Designing a minibinder against a MoaD/ThiS family protein

The binder covers a patch of strands and loops, along with the edge of a helix, on a MoaD/ThiS family protein from Maricaulis sp. This surface mixes hydrophobic and charged side chains and includes the target's C-terminal tail.

Target sequence: MALQIRFFAALRDEMGRAEDVLDAALADKVTDIIAHFKSADEKGWVLAEPFVRIIVNGTVATPQTPVTDGDEIAFCPPFSGG

Starting binder, with 74 residues and three helices: NPPYPSDVEQMYQFVERKVIEEGVTDEEIDEVADEFAKEWLRRVFGDDDPDFVRVIKKLIANMIKAILKELKAQ

Backbone model:
Amino acid sequence: MALQIRFFAALRDEMGRAEDVLDAALADKVTDIIAHFKSADEKGWVLAEPFVRIIVNGTVATPQTPVTDGDEIAFCPPFSGG
Amino acid sequence: NPPYPSDVEQMYQFVERKVIEEGVTDEEIDEVADEFAKEWLRRVFGDDDPDFVRVIKKLIANMIKAILKELKAQ
């Protein structure tokens, strides 16, 4: 039972890795995933920043978006490149 | 009021323009989404990380499906 976590571009650099895995039983929503990384990782707070874009299973998501076993959750910088 | 930040809306508009100009069919969605994802990521991030392409490809494929559904409803 796993959630597949992806960190892209600047977020990959900040987190020091491109991916991780989280036990799906530990999270009901994206915000639970963010809380996990805030507690487990020195730079996890960056995932809570409002500029971060979240994609769940090919759809733009928010911290309140539900997640379930087998979902892929990607954290990305803004798409404008700005 | 738009449900998305402006950068997400700009991505949608980019995809919509390409779909209309190229005349994308339901059969072509995955192939076209791959091409759009690579072009978008290269243009915006200067990046073609295969995993990033794959994630954005799925997002763009879903956008194309929504656009085609909307065009058929008009």

All structures and changes in binding described here come from computation, not from measurement. Each variant adds mutations to the working design, meaning the best binder so far.

What happens with R54Q, given that the binder's Arg54 forms a salt bridge with target Glu72 but also lies near the like charge of target Arg6?

Result: The variant ranks lower and is dropped. Gln54 makes no steady contact, while binder Lys58 leaves target Asn57 and pairs with Glu72. The original salt bridge seems to be worth more than the repulsion costs.

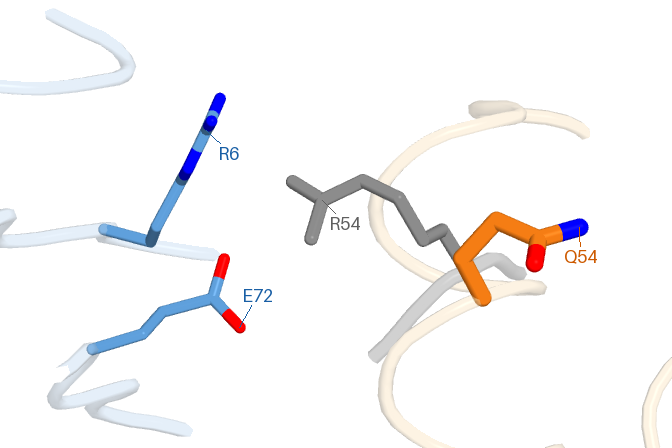
R54Q beside target Arg6 and Glu72, with the old side chain gray, the new one orange and target residues blue. Throughout, dashed lines are the polar contacts of just the one model drawn; the description keeps to bonds found in a majority of the models.

How does the pair D7T and F45D fare? Asp7, in the binder's first helix, forms a salt bridge with target Arg53, hydrogen-bonds to the backbone of target Phe79 and rests against Phe79 and Ser80. Binder Phe45 covers target Pro77 and Phe79.

Result: This is expected to be a far weaker binder, and it has no reliable modelled position on the target. Losing a charge pair while putting a carboxylate against hydrophobic rings is the likely cause.

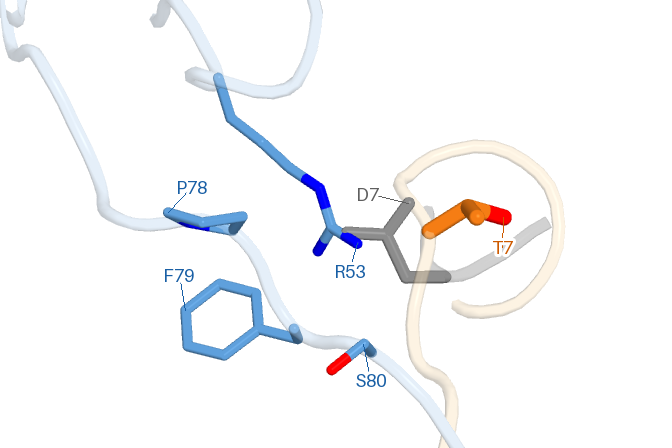
D7T beside target Arg53, Pro78, Phe79 and Ser80.

What about D7F, D49W, F52L and R54I? The binder's Asp7, Asp49 and Arg54 form salt bridges with target Arg53, Arg12 and Glu72 respectively, and its Phe52 lies against target Phe8 and Cys76.

Result: It ranks far lower, so the starting design stays. The docking is uncertain, plausibly because all three salt bridges disappear together.

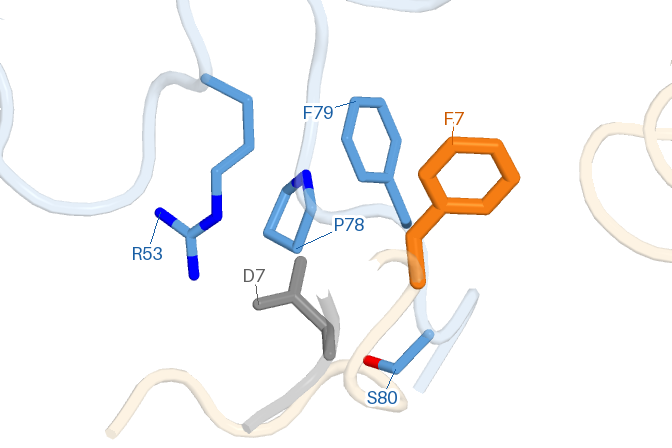
D7F, overlaid on the earlier pose, near target Arg53, Phe79 and Ser80.

What does W40F do in the binder's second helix, where Trp40 touches target Phe79?

Result: The variant is expected to be a stronger binder and becomes the working design. Phe40 still touches Phe79, and binder Phe45 gains contact with target Pro78. The smaller ring may let the target's tail settle more closely.

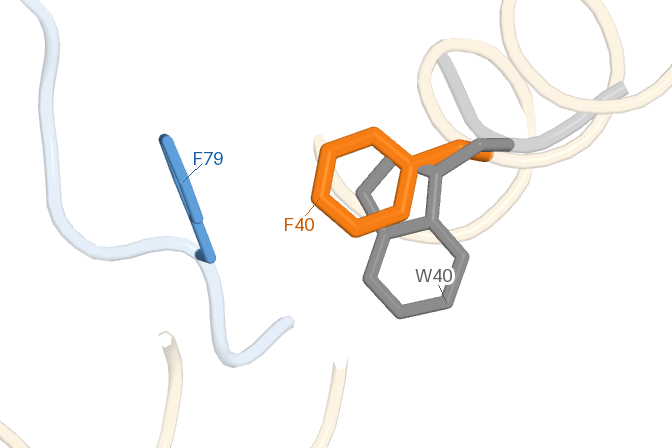
W40F beside target Phe79.

How do Y4W and K58R compare? The binder's Tyr4, in its opening loop, has no steady target contact, while its Lys58 lies along target Asn57 and Gly58.

Result: The pair ranks higher, and both are carried forward. Trp4 reaches target Val60, and Arg58 keeps the lysine's contacts while adding a hydrogen bond to the Asn57 backbone. Binder Phe45 loses target Pro78. The larger ring, the extra hydrogen bond or both could explain the gain.

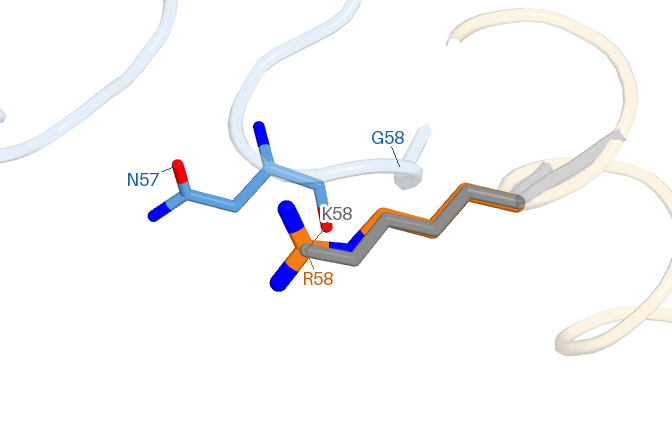
K58R beside target Asn57 and Gly58.

What follows from P5G, M11V, F52H and V55L? Binder Pro5 touches target Arg53, and binder Met11 touches target Phe79. The binder's Phe52 and Val55 share target Phe8 and also meet target Cys76 and Ile55 respectively.

Result: A far weaker binder is expected, with no dependable placement. Glycine may loosen the loop, while the other mutations alter the shape and polarity of hydrophobic contacts.

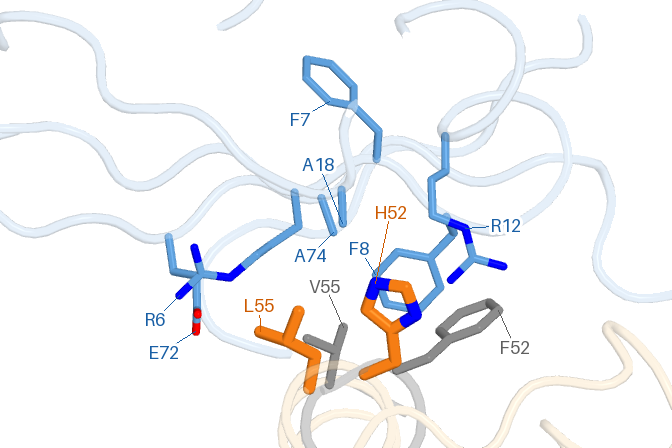
V55L and F52H near target Arg6, Phe8, Glu72 and Ala74.

Where do D49Y, F52Y, V55E and I56S leave the design? Binder Phe52 and Val55 sit on target Phe8. Binder Asp49 now only grazes target Phe8 and Arg12, as binder Ile56 does target Ile55 and Phe79.

Result: The variant ranks far lower, and the working design is unchanged. Its contacts cannot be assigned, but charged and polar groups probably suit this hydrophobic patch poorly.

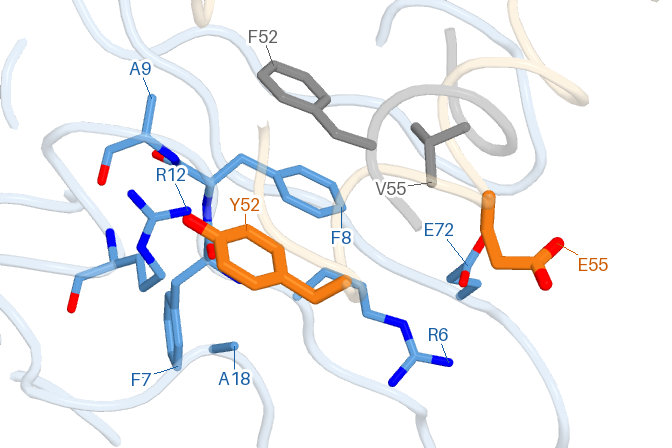
V55E and F52Y, overlaid on the earlier pose, near target Arg6, Phe8 and Arg12.

What is the effect of E31A, E35R, F45I and D48L? Of these binder residues, only Phe45 has steady contacts, with target Pro77 and Phe79.

Result: This variant ranks higher, and all four mutations join the working design. Ile45 touches only Pro77, which binder Phe52 now reaches too, and binder Val44 loses target Phe79. Repacking may help, as may the removal of three negative charges, but the contacts do not settle the cause.

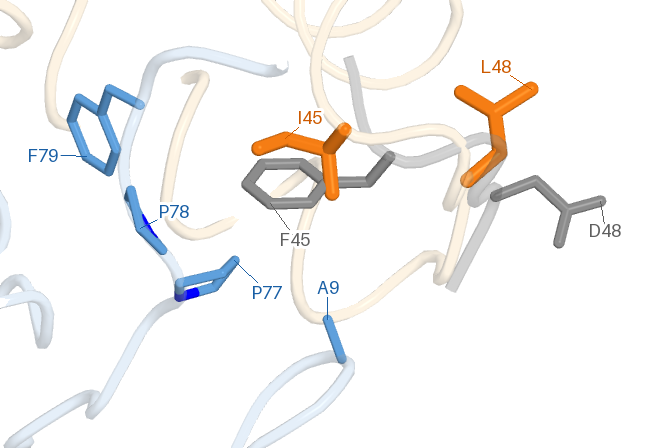
F45I and D48L near target Ala9, Pro77, Pro78 and Phe79.

How does the binder respond to S6P, M11L, I45L and I56M? Its Ser6 has no steady partner, its Met11 and Ile56 touch target Phe79, and its Ile45 touches target Pro77.

Result: It is expected to be a far weaker binder, and the set is discarded. No trustworthy complex emerges. Reshaping three contacts together may spoil the fit, or proline may alter the start of the first helix.

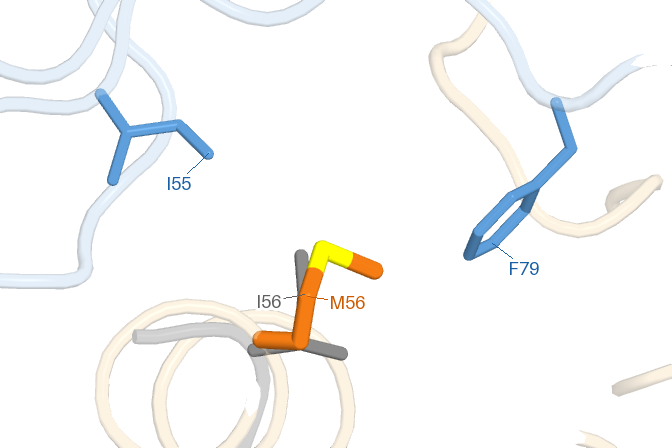
I56M beside target Ile55 and Phe79.

What comes of A33S and K69A, at two helical positions with no steady target contact?

Result: The rank is about the same, and neither is kept. The new residues also make no steady contact, which probably explains it.

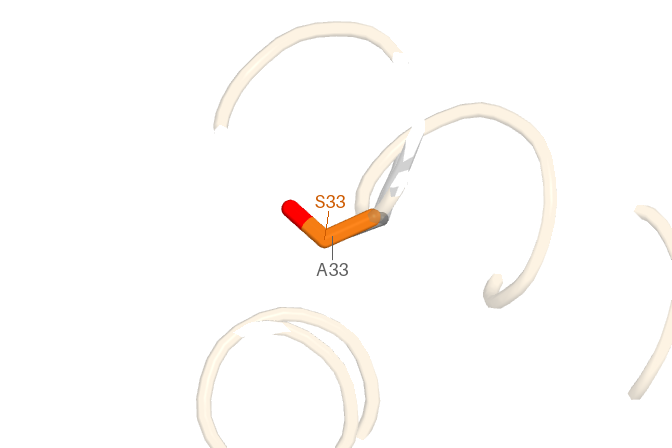
A33S, with no target residue close enough to draw.

And M11L alone, where the binder's methionine meets target Phe79?

Result: Predicted binding hardly changes, so Met11 stays. Leu11 touches the same ring, suggesting that either hydrophobic side chain serves. This mutation alone therefore does not account for the earlier drop with S6P, I45L and I56M.

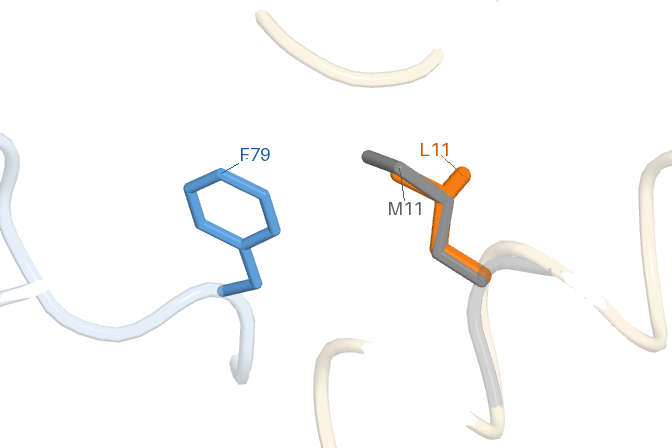
M11L beside target Phe79.

What do P5Y, I45V, F52Y and L59Y bring? Binder Pro5 touches target Arg53, binder Ile45 touches target Pro77, and binder Phe52 spans target Phe8, Cys76 and Pro77. Binder Leu59 nestles among target Gly58, Thr59, Val60 and Phe79.

Result: The combination ranks far lower and cannot be placed reliably. Three tyrosines may bring more bulk and polarity than the interface accommodates.

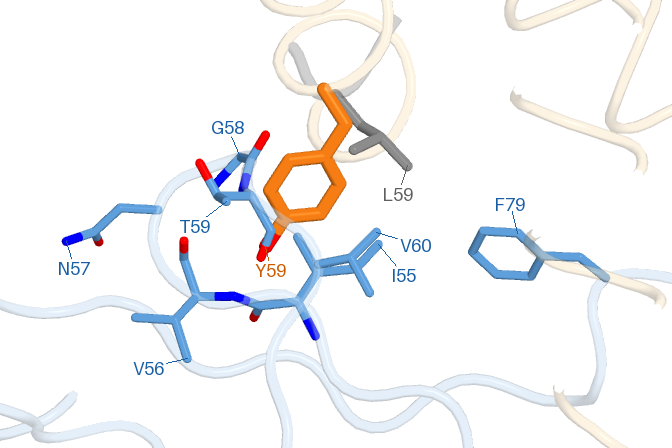
L59Y, overlaid on the earlier pose, near target Gly58, Thr59, Val60 and Phe79.

How about V44N and I56M, where the binder's Val44 now touches target Ser80 and its Ile56 touches target Phe79?

Result: The variant ranks about level and is not adopted. Asn44 only brushes target Phe79, Ser80 and Gly81, while Met56 keeps the Phe79 contact. Position 44 seems peripheral, and methionine apparently can stand in for isoleucine here.

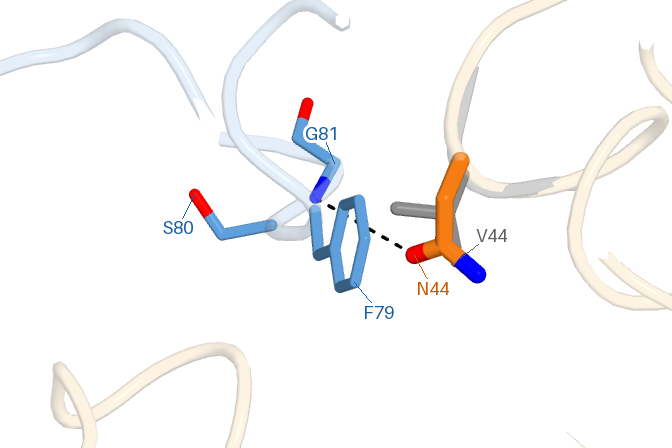
V44N beside target Phe79, Ser80 and Gly81.

What would you expect of M11F, I45P, F52Y and R58Y? The binder's Met11 and Ile45 meet target Phe79 and Pro77 respectively, its Phe52 meets target Phe8, Cys76 and Pro77, and its Arg58 rests on target Asn57 and Gly58, now without the hydrogen bond.

Result: The prediction is a far weaker binder of uncertain orientation. Proline could disturb the second helix, and the new aromatic side chains may fit poorly.

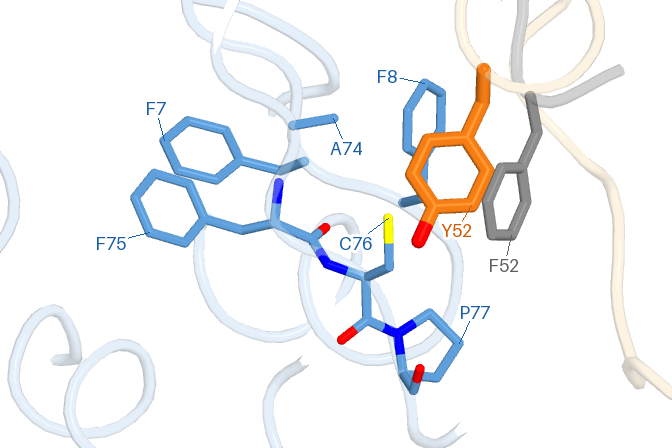
F52Y, overlaid on the earlier pose, near target Phe8, Cys76 and Pro77.

How do D7R, D49W, R58Y and L59H turn out? Binder Asp7 and Asp49 pair with target Arg53 and Arg12, while binder Arg58 and Leu59 cover the target loop around Gly58.

Result: They rank far lower, with no convincing bound arrangement. Arg7 would probably repel target Arg53, and histidine may be too polar to replace Leu59, though neither effect is isolated.

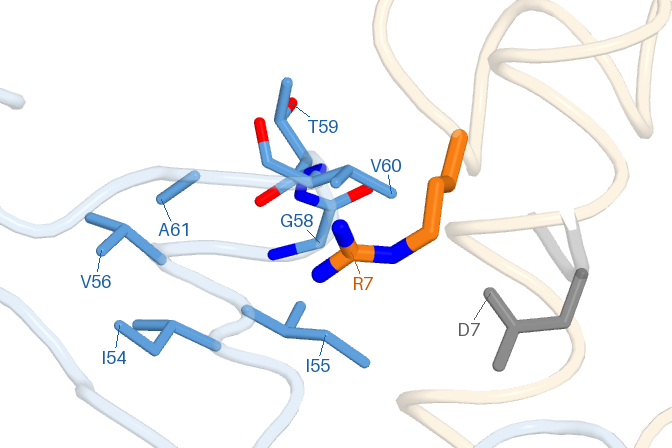
D7R, overlaid on the earlier pose, near target Ile55, Gly58, Thr59 and Val60.

What happens with A33S and K38R, both at second-helix positions without steady target contacts?

Result: Expected binding is about the same, and the working design stands. Neither new side chain engages the target, consistent with mild changes away from the interface.

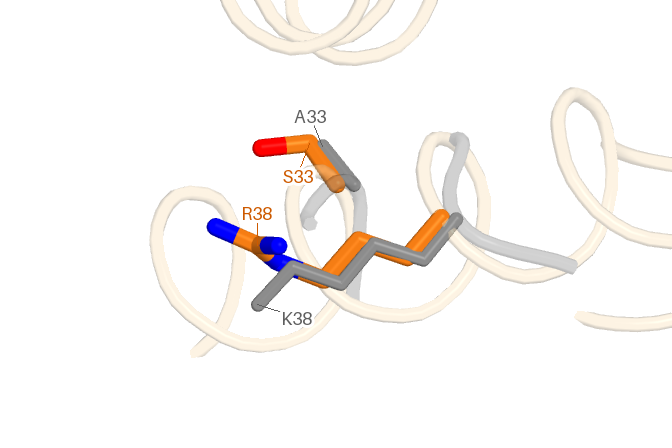
A33S and K38R, with no target residue close enough to draw.

Where do D7V, D51K, I56L and N62G rank? Binder Asp7 holds target Arg53 and Phe79, binder Asp51 touches target Phe8, and binder Ile56 touches target Phe79. Binder Asn62 hydrogen-bonds to the backbone of target Gly58.

Result: The variant ranks far lower and is set aside, its placement unresolved. Valine and glycine cannot supply the polar side-chain bonds they replace, which probably contributes, and glycine may also weaken the third helix.

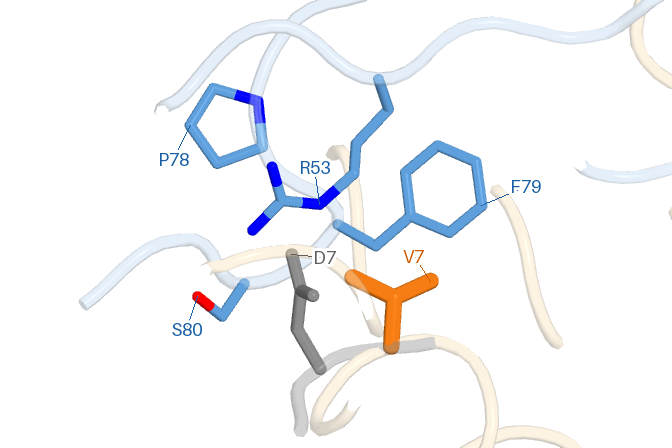
D7V, overlaid on the earlier pose, near target Arg53, Phe79 and Ser80.

The best design overall carries Y4W, E31A, E35R, W40F, F45I, D48L and K58R. It is expected to be a far stronger binder than the start, and its interface is modelled with confidence.

Final sequence: NPPWPSDVEQMYQFVERKVIEEGVTDEEIDAVADRFAKEFLRRVIGDLDPDFVRVIKRLIANMIKAILKELKAQ

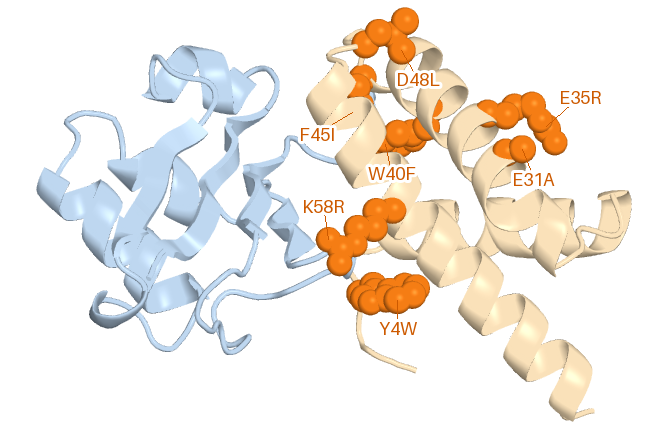
The final complex, with the target pale blue, the binder pale orange and side chains that differ from the start shown as orange spheres.

For this target, the predictions favor a hydrophobic cradle around its Phe79, built from the binder's Val8, Met11, Phe40, Ile56 and Leu59. Phenylalanine is preferred to tryptophan at position 40, the only gain traced to a single mutation, while leucine at 11 and methionine at 56 appear tolerable in separate variants. Nearby, binder Phe52 and Val55 cover target Phe8, and binder Ile45 meets target Pro77. Binder Trp4 and Arg58, favored as a pair, touch the target loop from Asn57 to Val60.

Around these patches, the predictions favor complementary polar groups: binder Asp7 for target Arg53 and the Phe79 backbone, binder Asp47 and Asp49 for target Arg12, binder Arg54 for target Glu72, and binder Asn62 for the backbone of target Gly58. They argue against removing salt bridges, putting polar groups into the hydrophobic patches, or reshaping several central contacts at once. Every variant altering binder Asp7, Phe52, Val55 or Leu59 ranks far lower, always alongside other mutations, so these residues look safest to keep even though their individual contributions are unknown.